The target was human ENPP4 (UniProt Q9Y6X5): LPPKLLLVSFDGFRADYLKNYEFPHLQNFIKEGVLVEHVKNVFITKTFPNHYSIVTGLYEESHGIVANSMYDAVTKKHFSDSNDKDPFWWNEAVPIWVTNQLQENRSSAAAMWPGTDVPIHDTISSYFMNYNSSVSFEERLNNITMWLNNSNPPVTFATLYWEEPDASGHKYGPEDKENMSRVLKKIDDLIGDLVQRLKMLGLWENLNVIITSDHGMTQCSQDRLINLDSCIDHSYYTLIDLSPVAAILPKINRTEVYNKLKNCSPHMNVYLKEDIPNRFYYQHNDRIQPIILVADEGWTIVLNESSQKLGDHGYDNSLPSMHPFLAAHGPAFHKGYKHSTINIVDIYPMMCHILGLKPHPNNGTFGHTKCLLVDQWCI

The starting nanobody, numbered sequentially, was: EVQLVESGGGVVQPGRSLRLSCAASGFTVSSNWMGWVRQAPGKGLEWIGDIYSGGSRFYNPSLKSLVTISRDDSTNTLYLQMNSLRAEDTAIYYCATTKDYYSLAFDIWGKGTLVTVSS

Folding the sequences together gives this model.
């Protein structure tokens, strides 16, 4: 009778969407479970780093997935969302699905969660799907529920990832009420389908389900561009990542590159690596480049005068627009409890507690989430 | 009042395809969990598949390569497409739904439509 947990991410689901749009199915889920209204994610507020932070409990500098685009100067390796399968990138941490399936008589399953189709420490999720954005939510859900219901040894930890509302948030921007309402209604319908399928299969009463996200989304505009080409010639640096956090590898003296950039725009902070604010926990990894540029909210760093993004994320993690939410339901969780804020790294030790796993060293604080759990006294 | 009316049954030769319809009234097909179930002569009910309000579809594994469920909001109709029909597919075919979102069983059924697969 080992406890079971399904972790679901809807990419780019900004916390205040819950207040500003209708979610009858998600609200029913919350009413019978718990809600954390804001999750303070890790900087940078991008997809790969934050998904790995959820499942490792570590800041990016510690787990090594420091951005969606990375470069390692020693090995000359490049990482991107189309080139993310080398275990080299992922092996600086141990994600929870690896720890889980190393337990006697346990398996892990994954439907598209970042990193789950990569062998990490020579271990890949027992059941997984190779990433393919064309695979429907219904197929992902069908595979996950089949594995939860029919596997030997039993699947005790499962993940499910969906690309919305992130994709639409980039396309339309979060201020486009008409398009975002349609997109968010569809997501709520899919949450309803998830819950009903779990009930139909007899999984609902004994399965813990967490629905969360990696980051939010903020509105961009053609009026808020920072043209990097106006400030510095391409020949002076290698560009590892562009916006809203640019990662700059100098080809000439670092101080000279810094001086060319520091007055480029009043809407961008330019940091030497050692000067990155301590509150970001974003300094102590060789994959973090010697200079980073951090745009103000809603500003886009470009190499030319135009951008096609109407919404973006990756900004300072203190910004409420970058924060997702967390909702959960199941035997481990209270019913009808609302909590204001946790850190995204706190999710990992909570999940380890629910599953009876010994967590690896991490940055989360179990005390921040104990009020969500029925087996903990909240003082 | 919620009602379901199946149609499209009849006698069909083996190997052929058939599309069954289920006209719904009293609710919108896209707002409800709906399904198809059949009963062969002298046999129990056999679940074919269902569609959830969000559009997710699930099928009996033994039938999934042979059937497709779809719906059309403009005509308020649920469909069952059956391909490569065999004599063992002879059955009364029912569409079904529930008036309670939290129900674990269908409690509103059509009268059924008979499909006979024979030479």
């Amino acid at each position: 009778l080992p406890p079971k947990l399904l972790l679901v991410s809807f990419d780019g689901f900004r916390a205040d969407y819950l207040k500003n749009y209708e979610f009858p199915h998600l609200q029913n889920f919350i009413k019978e479970g718990v809600l954390v209204e804001h999750v303070k994610n890790v900087f940078i507020t991008k997809t790969f780093p934050n998904h790995y932070s959820i499942v490792t409990g570590l800041y990016e500098e510690s787990h090594g997935i420091v951005a969606n685009s990375m470069y390692d100067a020693v090995t000359k390796k490049h990482f991107s969302d189309s080139n993310d399968k080398d275990p080299f990138w992922w092996n600086e941490a141990v994600p929870i699905w690896v720890t889980n399936q190393l337990q006697e008589n346990r398996s892990s399953a994954a439907a598209m969660w970042p990193g789950t189709d990569v062998p990490i420490h020579d271990t890949i999720s027992s059941y997984f799907m190779n990433y393919n954005s064309s695979v429907s939510f219904e197929e992902r859900l069908n595979n996950i529920t089949m594995w939860l219901n029919n596997s030997n040894p039993p699947v005790t930890f499962a993940t499910l990832y969906w690309e919305e509302p992130d994709a639409s948030g980039h396309k339309y921007g979060p201020e486009d009420k008409e398009n975002m309402s349609r997109v968010l209604k569809k997501i709520d319908d899919l949450i309803g389908d998830l819950v009903q399928r779990l009930k139909m299969l007899g999984l609902w009463e004994n399965l813990n389900v967490i629905i969360t996200s990696d980051h939010g989304m903020t509105q961009c505009s053609q009026d808020r561009l920072i043209n990097l080409d106006s400030c510095i010639d391409h020949s002076y640096y290698t560009l590892i990542d562009l916006s809203p956090v640019a990662a700059i590898l100098p080809k000439i003296n670092r101080t000279e590159v810094y001086n060319k950039l520091k007055n480029c725009s009043p809407h961008m902070n330019v940091y030497l690596k050692e000067d990155i604010p301590n509150r970001f926990y974003y300094q102590h990894n060789d994959r973090i480049q010697p200079i980073i540029l951090v745009a103000d909210e809603g500003w886009t760093i470009v190499l030319n005068e135009s951008s096609q993004k109407l919404g973006d994320h990756g900004y300072d993690n203190s910004l409420p627009s970058m924060h997702p939410f967390l909702a959960a339901h199941g035997p481990a969780f209270h019913k009808g409890y609302k909590h204001s804020t946790i850190n995204i790294v706190d999710i990992y030790p909570m999940m380890c507690h629910i599953l009876g796993l010994k967590p690896h060293p991490n940055n989360g604080t179990f005390g921040h989430t104990k009020c969500l759990l029925v087996d903990q006294w909240c003082i | 009042e919620v009602q379901l009316v199946e149609s499209g049954g009849g006698v069909v030769q083996p190997g052929r395809s058939l599309r069954l319809s289920c006209a719904a009234s009293g609710f919108t097909v896209s707002s409800n969990w709906m399904g198809w179930v059949r009963q062969a002569p002298g046999k129990g009910l056999e679940w074919i598949g269902d569609i959830y309000s969000g559009g997710s579809r699930f099928y009996n594994p033994s039938l999934k390569s042979l059937v497709t469920i779809s719906r059309d909001d403009s005509t308020n109709t649920l469909y069952l497409q059956m391909n490569s029909l065999r004599a063992e597919d002879t059955a009364i075919y029912y569409c079904a739904t529930t008036k309670d979102y939290y129900s674990l069983a269908f409690d509103i059924w059509g009268k059924g439509t008979l499909v006979t697969v024979s030479s």

Every structure and effect on binding described here was computed, and none was measured.

Step 1 was G54R in the binder's CDR2. The parent had no reliable placement on the target, so Gly54 had no contacts to assign. The mutant ranked just as poorly and was dropped. The arginine gave it no credible binding mode either.

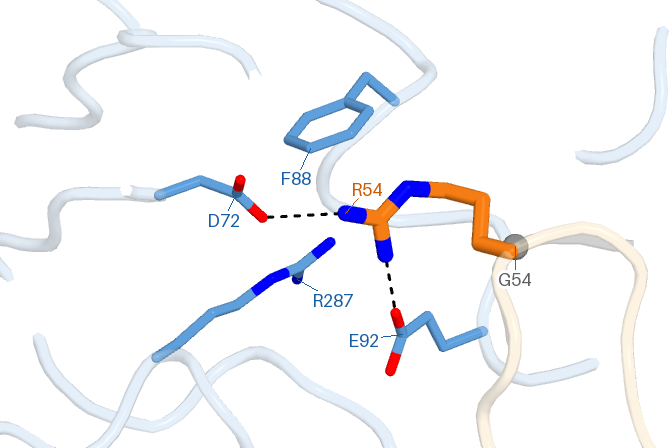
G54R with target Asp72, Phe88, Glu92 and Arg287, the parent overlaid on the new pose (old side chain gray, new one orange, target residues blue). Throughout, dashed lines are the polar contacts of just the one model drawn; the text goes by what most predictions agree on, which may be fewer bonds.

Step 2, Y52S, shortened another CDR2 residue with no assignable partners. It was predicted to be neutral, and Tyr52 stayed. The placement remained uncertain, so there were no contacts to interpret.

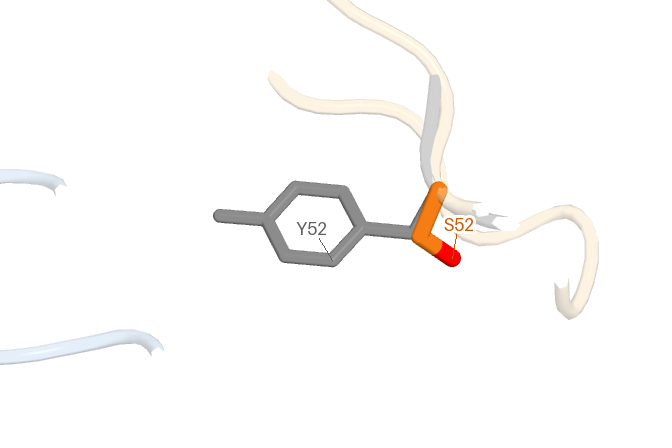
Y52S, with the parent overlaid on the new pose and no target residue close enough to draw.

Step 3 made T98G in CDR3, where the threonine likewise had no defined contacts. This design ranked higher and became the parent. The nanobody now settled against the target, although Gly98 made no lasting contact itself. The effect was presumably indirect, perhaps through the shapes CDR3 could adopt.

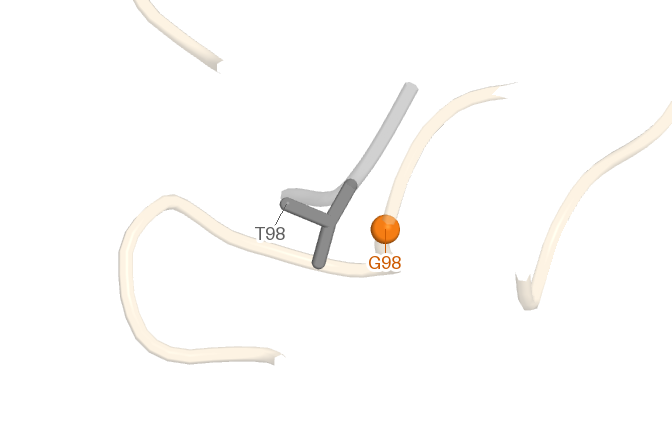
T98G, with no target residue close enough to draw.

Step 4 paired G35S in CDR1 with S53Y in CDR2. Gly35 had no consistent partner, and Ser53 only grazed target His25 and Asp193. The pair ranked far better and was carried forward.

Tyr53 lay against target His25, Asp189, Gly192 and Gln196, hydrogen-bonded to Gln196 and made a backbone hydrogen bond with Asp193. Ser35 stayed out of the interface, and binder Tyr101 lost its backbone bond with Gln196. A helical glycine such as target Gly192 leaves room for a flat ring, which makes Tyr53 the plausible contributor, though the two mutations were not separated.

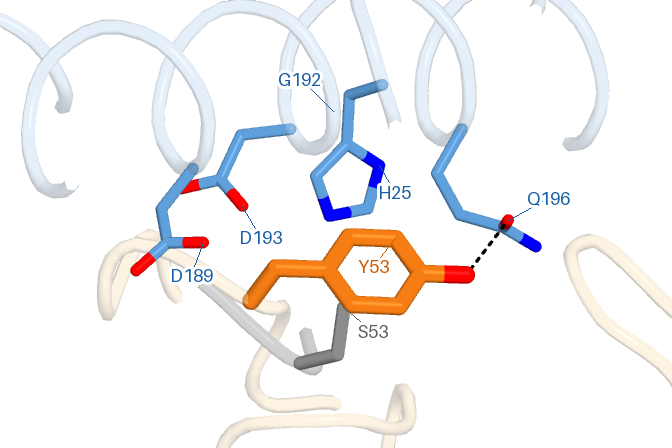
S53Y with target His25, Asp189, Gly192, Asp193 and Gln196.

Step 5 combined S35G and Y53A, replacing the noncontacting serine and the ring spanning target His25 and Gln196. The result was probably deleterious in the prediction, and the parent was kept. Ala53 managed only a brush with Asp193, as expected of a methyl group that can neither cover that surface nor form hydrogen bonds.

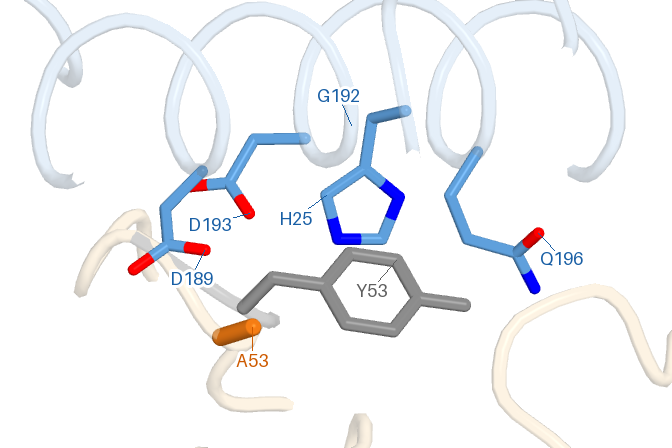
Y53A with target His25, Asp189, Gly192, Asp193 and Gln196.

Step 6 made the reversions S35G and Y53S along with Y101L. In the parent, CDR3's Tyr101 hydrogen-bonded to target His25 and rested against His25 and Asn28. The variant ranked lower and was discarded.

Ser53 and Leu101 made only glancing contacts, although binder Ser103 gained a backbone hydrogen bond with target Gln196. Removing both rings around His25 likely cost packing, but the leucine's share could not be told from that of the reversions.

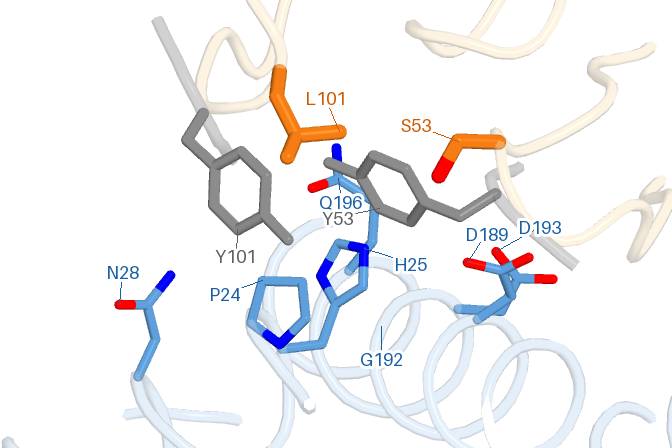
Y53S and Y101L with target residues including His25, Asn28, Asp193 and Gln196.

Step 7 joined S35G and Y53S to L104Y, at a CDR3 leucine that leaned on target Lys199 and Met200. It ranked far worse, leaving the parent in place. Tyr104 reached the same two residues, while Ser53 hardly met His25 and Asp193. Undoing step 4 could account for the drop, so this said little against tyrosine at 104.

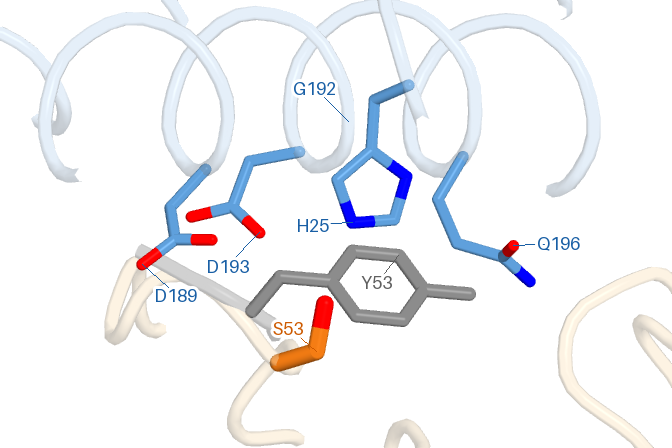
Y53S with target His25, Asp189, Gly192, Asp193 and Gln196.

In step 8, S35G and Y53S came with G98P, at a glycine with no lasting target contact. The set was predicted to be about neutral and was not adopted.

Pro98 also stayed off the target, and Ser53 kept the backbone bond with Asp193. Binder Tyr101 gained packing against target Gly192 and Gln196 and a hydrogen bond to the Gly192 backbone, while binder Arg57 lost its backbone bond with Glu138. Only the proline distinguished this variant from the step 3 design, so it apparently made up for the reversions. It may have shaped CDR3 so that Tyr101 covered some of the surface Tyr53 had vacated.

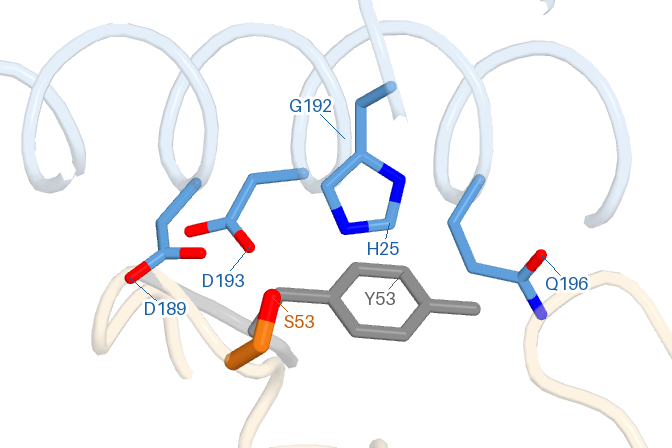
Y53S beside target His25, Asp189, Gly192, Asp193 and Gln196.

Step 9 changed CDR3 with K99E, Y102E and L104I. Lys99 had no regular partner, Tyr102 lay against target Lys199, and Leu104 touched Lys199 and Met200. The ranking hardly moved, and the parent stayed.

Glu102 formed a salt bridge with Lys199, Ile104 contacted only Met200, and Glu99 found no partner. Exposed salt bridges often gain little because both charges must give up water, which may have applied here.

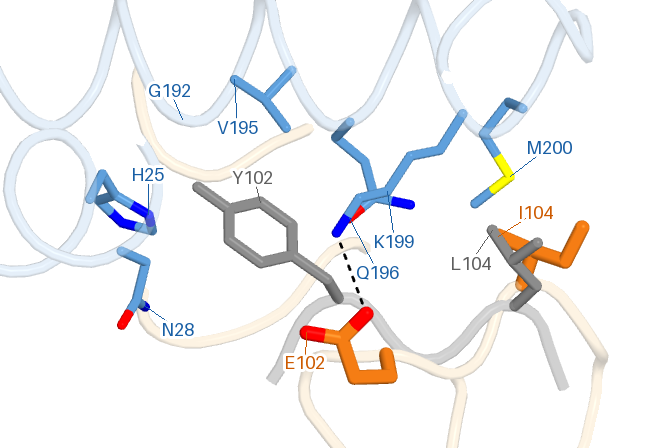
L104I and Y102E with target residues including His25, Gln196, Lys199 and Met200.

Step 10 made L104I alone, at the leucine beside target Lys199 and Met200. The mutation was predicted to be beneficial, giving a new parent.

Ile104 kept both contacts, and binder Ser103 gained a backbone hydrogen bond with target Gln196. The beta-branched isoleucine may have steadied the neighboring backbone while still suiting the methionine and the lysine's aliphatic stem. By comparison, K99E and Y102E together appeared to have cancelled this gain in step 9.

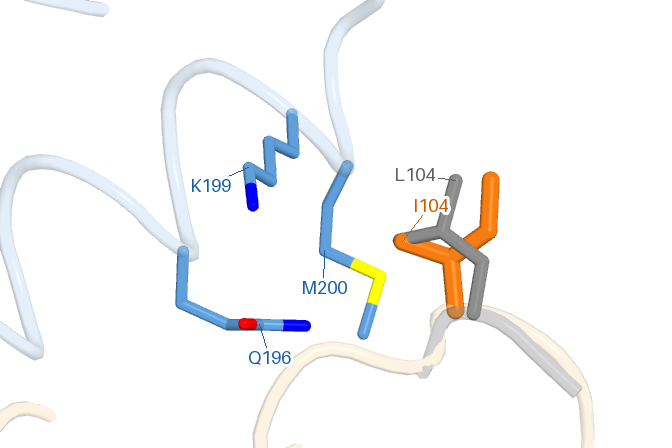
L104I with target Gln196, Lys199 and Met200.

Step 11 introduced T97K, Y102E and S103D. Thr97 had no persistent contact, Tyr102 now hydrogen-bonded to target His25 and rested on Asn28, and Ser103 held its backbone bond with Gln196. This variant ranked far lower and was dropped.

The nanobody could no longer be placed reliably, so no new contacts explained the result. Two adjacent carboxylates may have disrupted the way CDR3 met the target, but no single mutation could be blamed.

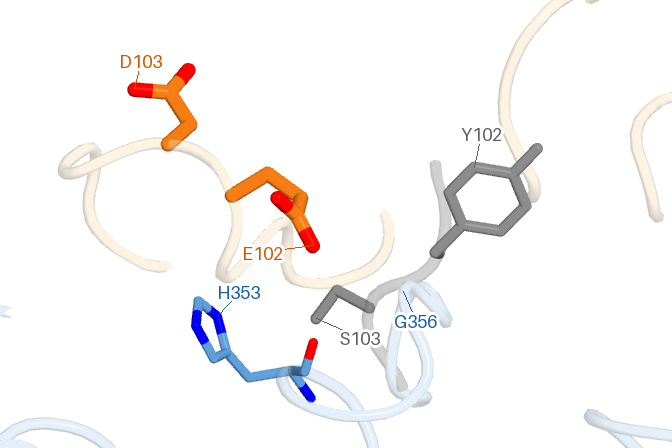
Y102E and S103D with target His353 and Gly356, the parent overlaid on the new pose.

Step 12 combined G55R with T97K and Y102E, again replacing the tyrosine at target His25 and Asn28. Gly55 in CDR2 made a backbone hydrogen bond with target Asp193. The design probably ranked worse, and the parent was retained.

The binder shifted, with Arg55 only skimming Glu138 and Asp193, Glu102 scarcely reaching Lys199, and Lys97 unengaged. Binder Tyr53 and Ser103 both lost their hydrogen bonds with Gln196. A bulky residue may fit poorly where the CDR2 backbone approaches Asp193, though the other mutations could also have contributed.

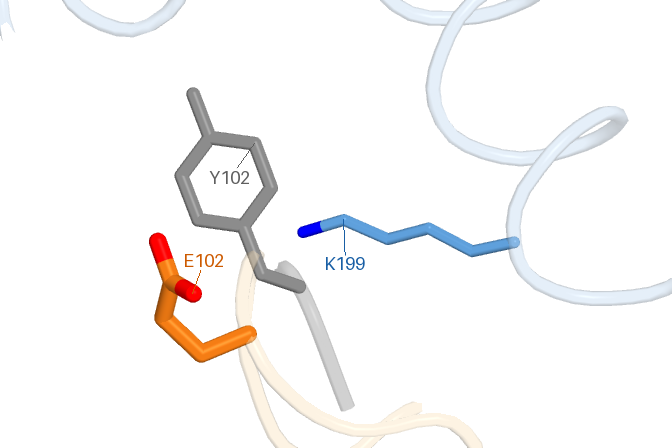
Y102E with target Lys199, the parent overlaid on the new pose.

Step 13 put S35G and Y53S together with I104R, replacing both the ring over target Gly192 and the isoleucine against Lys199 and Met200. The combination was predicted to be strongly deleterious and was set aside.

Ser53 just grazed Asp193, and Arg104 retained only Met200. Binder Tyr101 gained hydrogen bonds with Gly192 and Gln196, but Tyr102 lost its bond to His25 and Ser103 its bond with Gln196. As in step 7, the reversions could explain much of the loss.

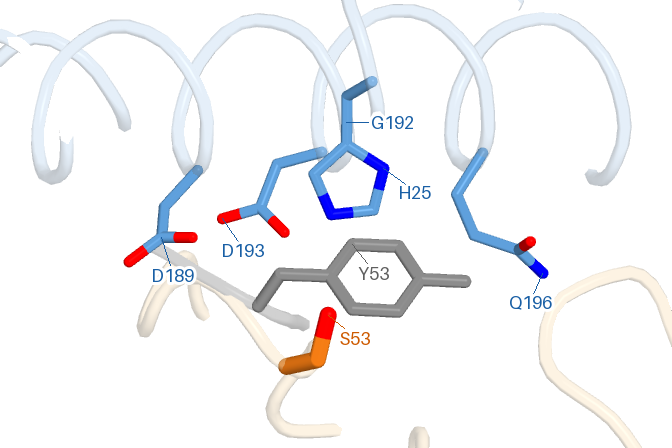
Y53S near target His25, Asp189, Gly192, Asp193 and Gln196.

Step 14 made S31D in CDR1 and T97K, Y102Q, I104R and I108H in CDR3. Ser31, Thr97 and Ile108 had no stable contacts, Tyr102 engaged target His25 and Asn28, and Ile104 lay against Lys199 and Met200. The variant ranked slightly higher, and all five mutations were kept.

Gln102 made a backbone hydrogen bond with target Gln196 as Ser103 lost its own. Binder Trp33 gained a hydrogen bond to Gln196, and Tyr101 gained packing against Asn28 and Val195. Asp31 only brushed target Lys185, as Arg104 did Met200, while Lys97 and His108 had no steady partners. The small gain may have come from the loops resettling, with no one mutation demonstrably responsible.

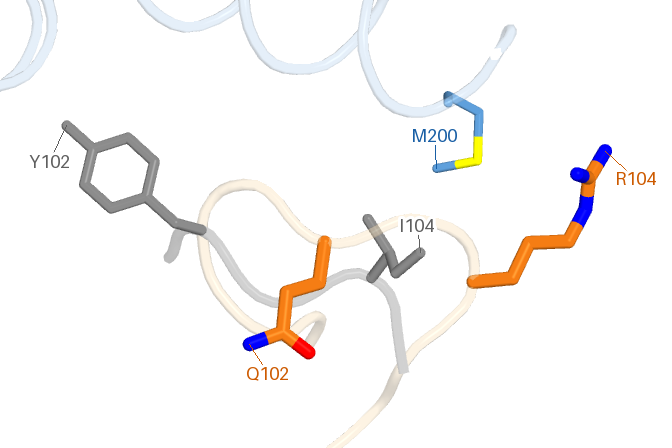
Y102Q and I104R with target Met200, the parent overlaid on the new pose.

The step 14 design was the best overall and ranked far above the start, with a moderately confident predicted interface. Its sequence was: EVQLVESGGGVVQPGRSLRLSCAASGFTVSDNWMSWVRQAPGKGLEWIGDIYYGGSRFYNPSLKSLVTISRDDSTNTLYLQMNSLRAEDTAIYYCAKGKDYQSRAFDHWGKGTLVTVSS

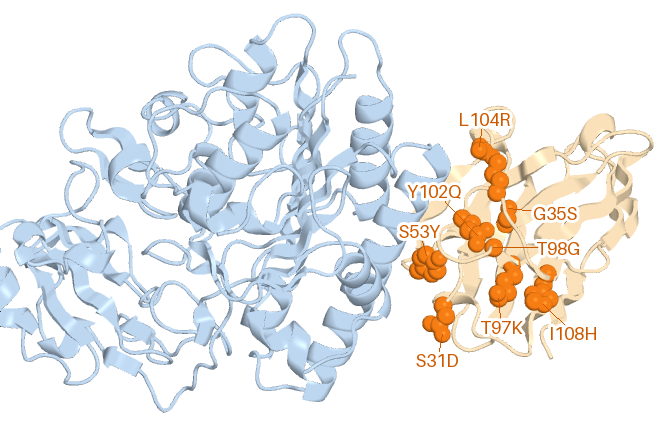
The final complex, with the target pale blue, the binder pale orange and side chains that differ from the start as orange spheres.

For this target, the predictions favored a binder covering the helical surface around Asp193 and Gln196, with CDR2 carrying much of the interface. Binder Tyr52 lay against target Asp193, Gln196 and Arg197, and residues 53 to 56 made backbone hydrogen bonds with Asp193, which argued for keeping the glycines at 54 and 55. Binder Arg57 supplied a positive charge for target Glu138, and Phe58 an aromatic face for Leu141, Asn142 and Arg197. Those preferences rested mainly on the modelled contacts.

The rankings favored tyrosine at binder position 53, together with Ser35, and glycine or proline over threonine at 98, probably for loop shape. Like Tyr53, binder Trp33 and Tyr101 offered rings that could both pack and hydrogen-bond, at target Gln196 and His25 respectively. At binder position 104, next to target Met200, isoleucine outranked leucine, although arginine was tolerated in the final combination.

The predictions argued against shrinking binder Tyr53 while reverting Ser35, unless something like Pro98 compensated. They also gave no support to acidic residues at binder positions 102 and 103. These were only tried in combinations, but no variant carrying them outranked its parent, even with a salt bridge to target Lys199.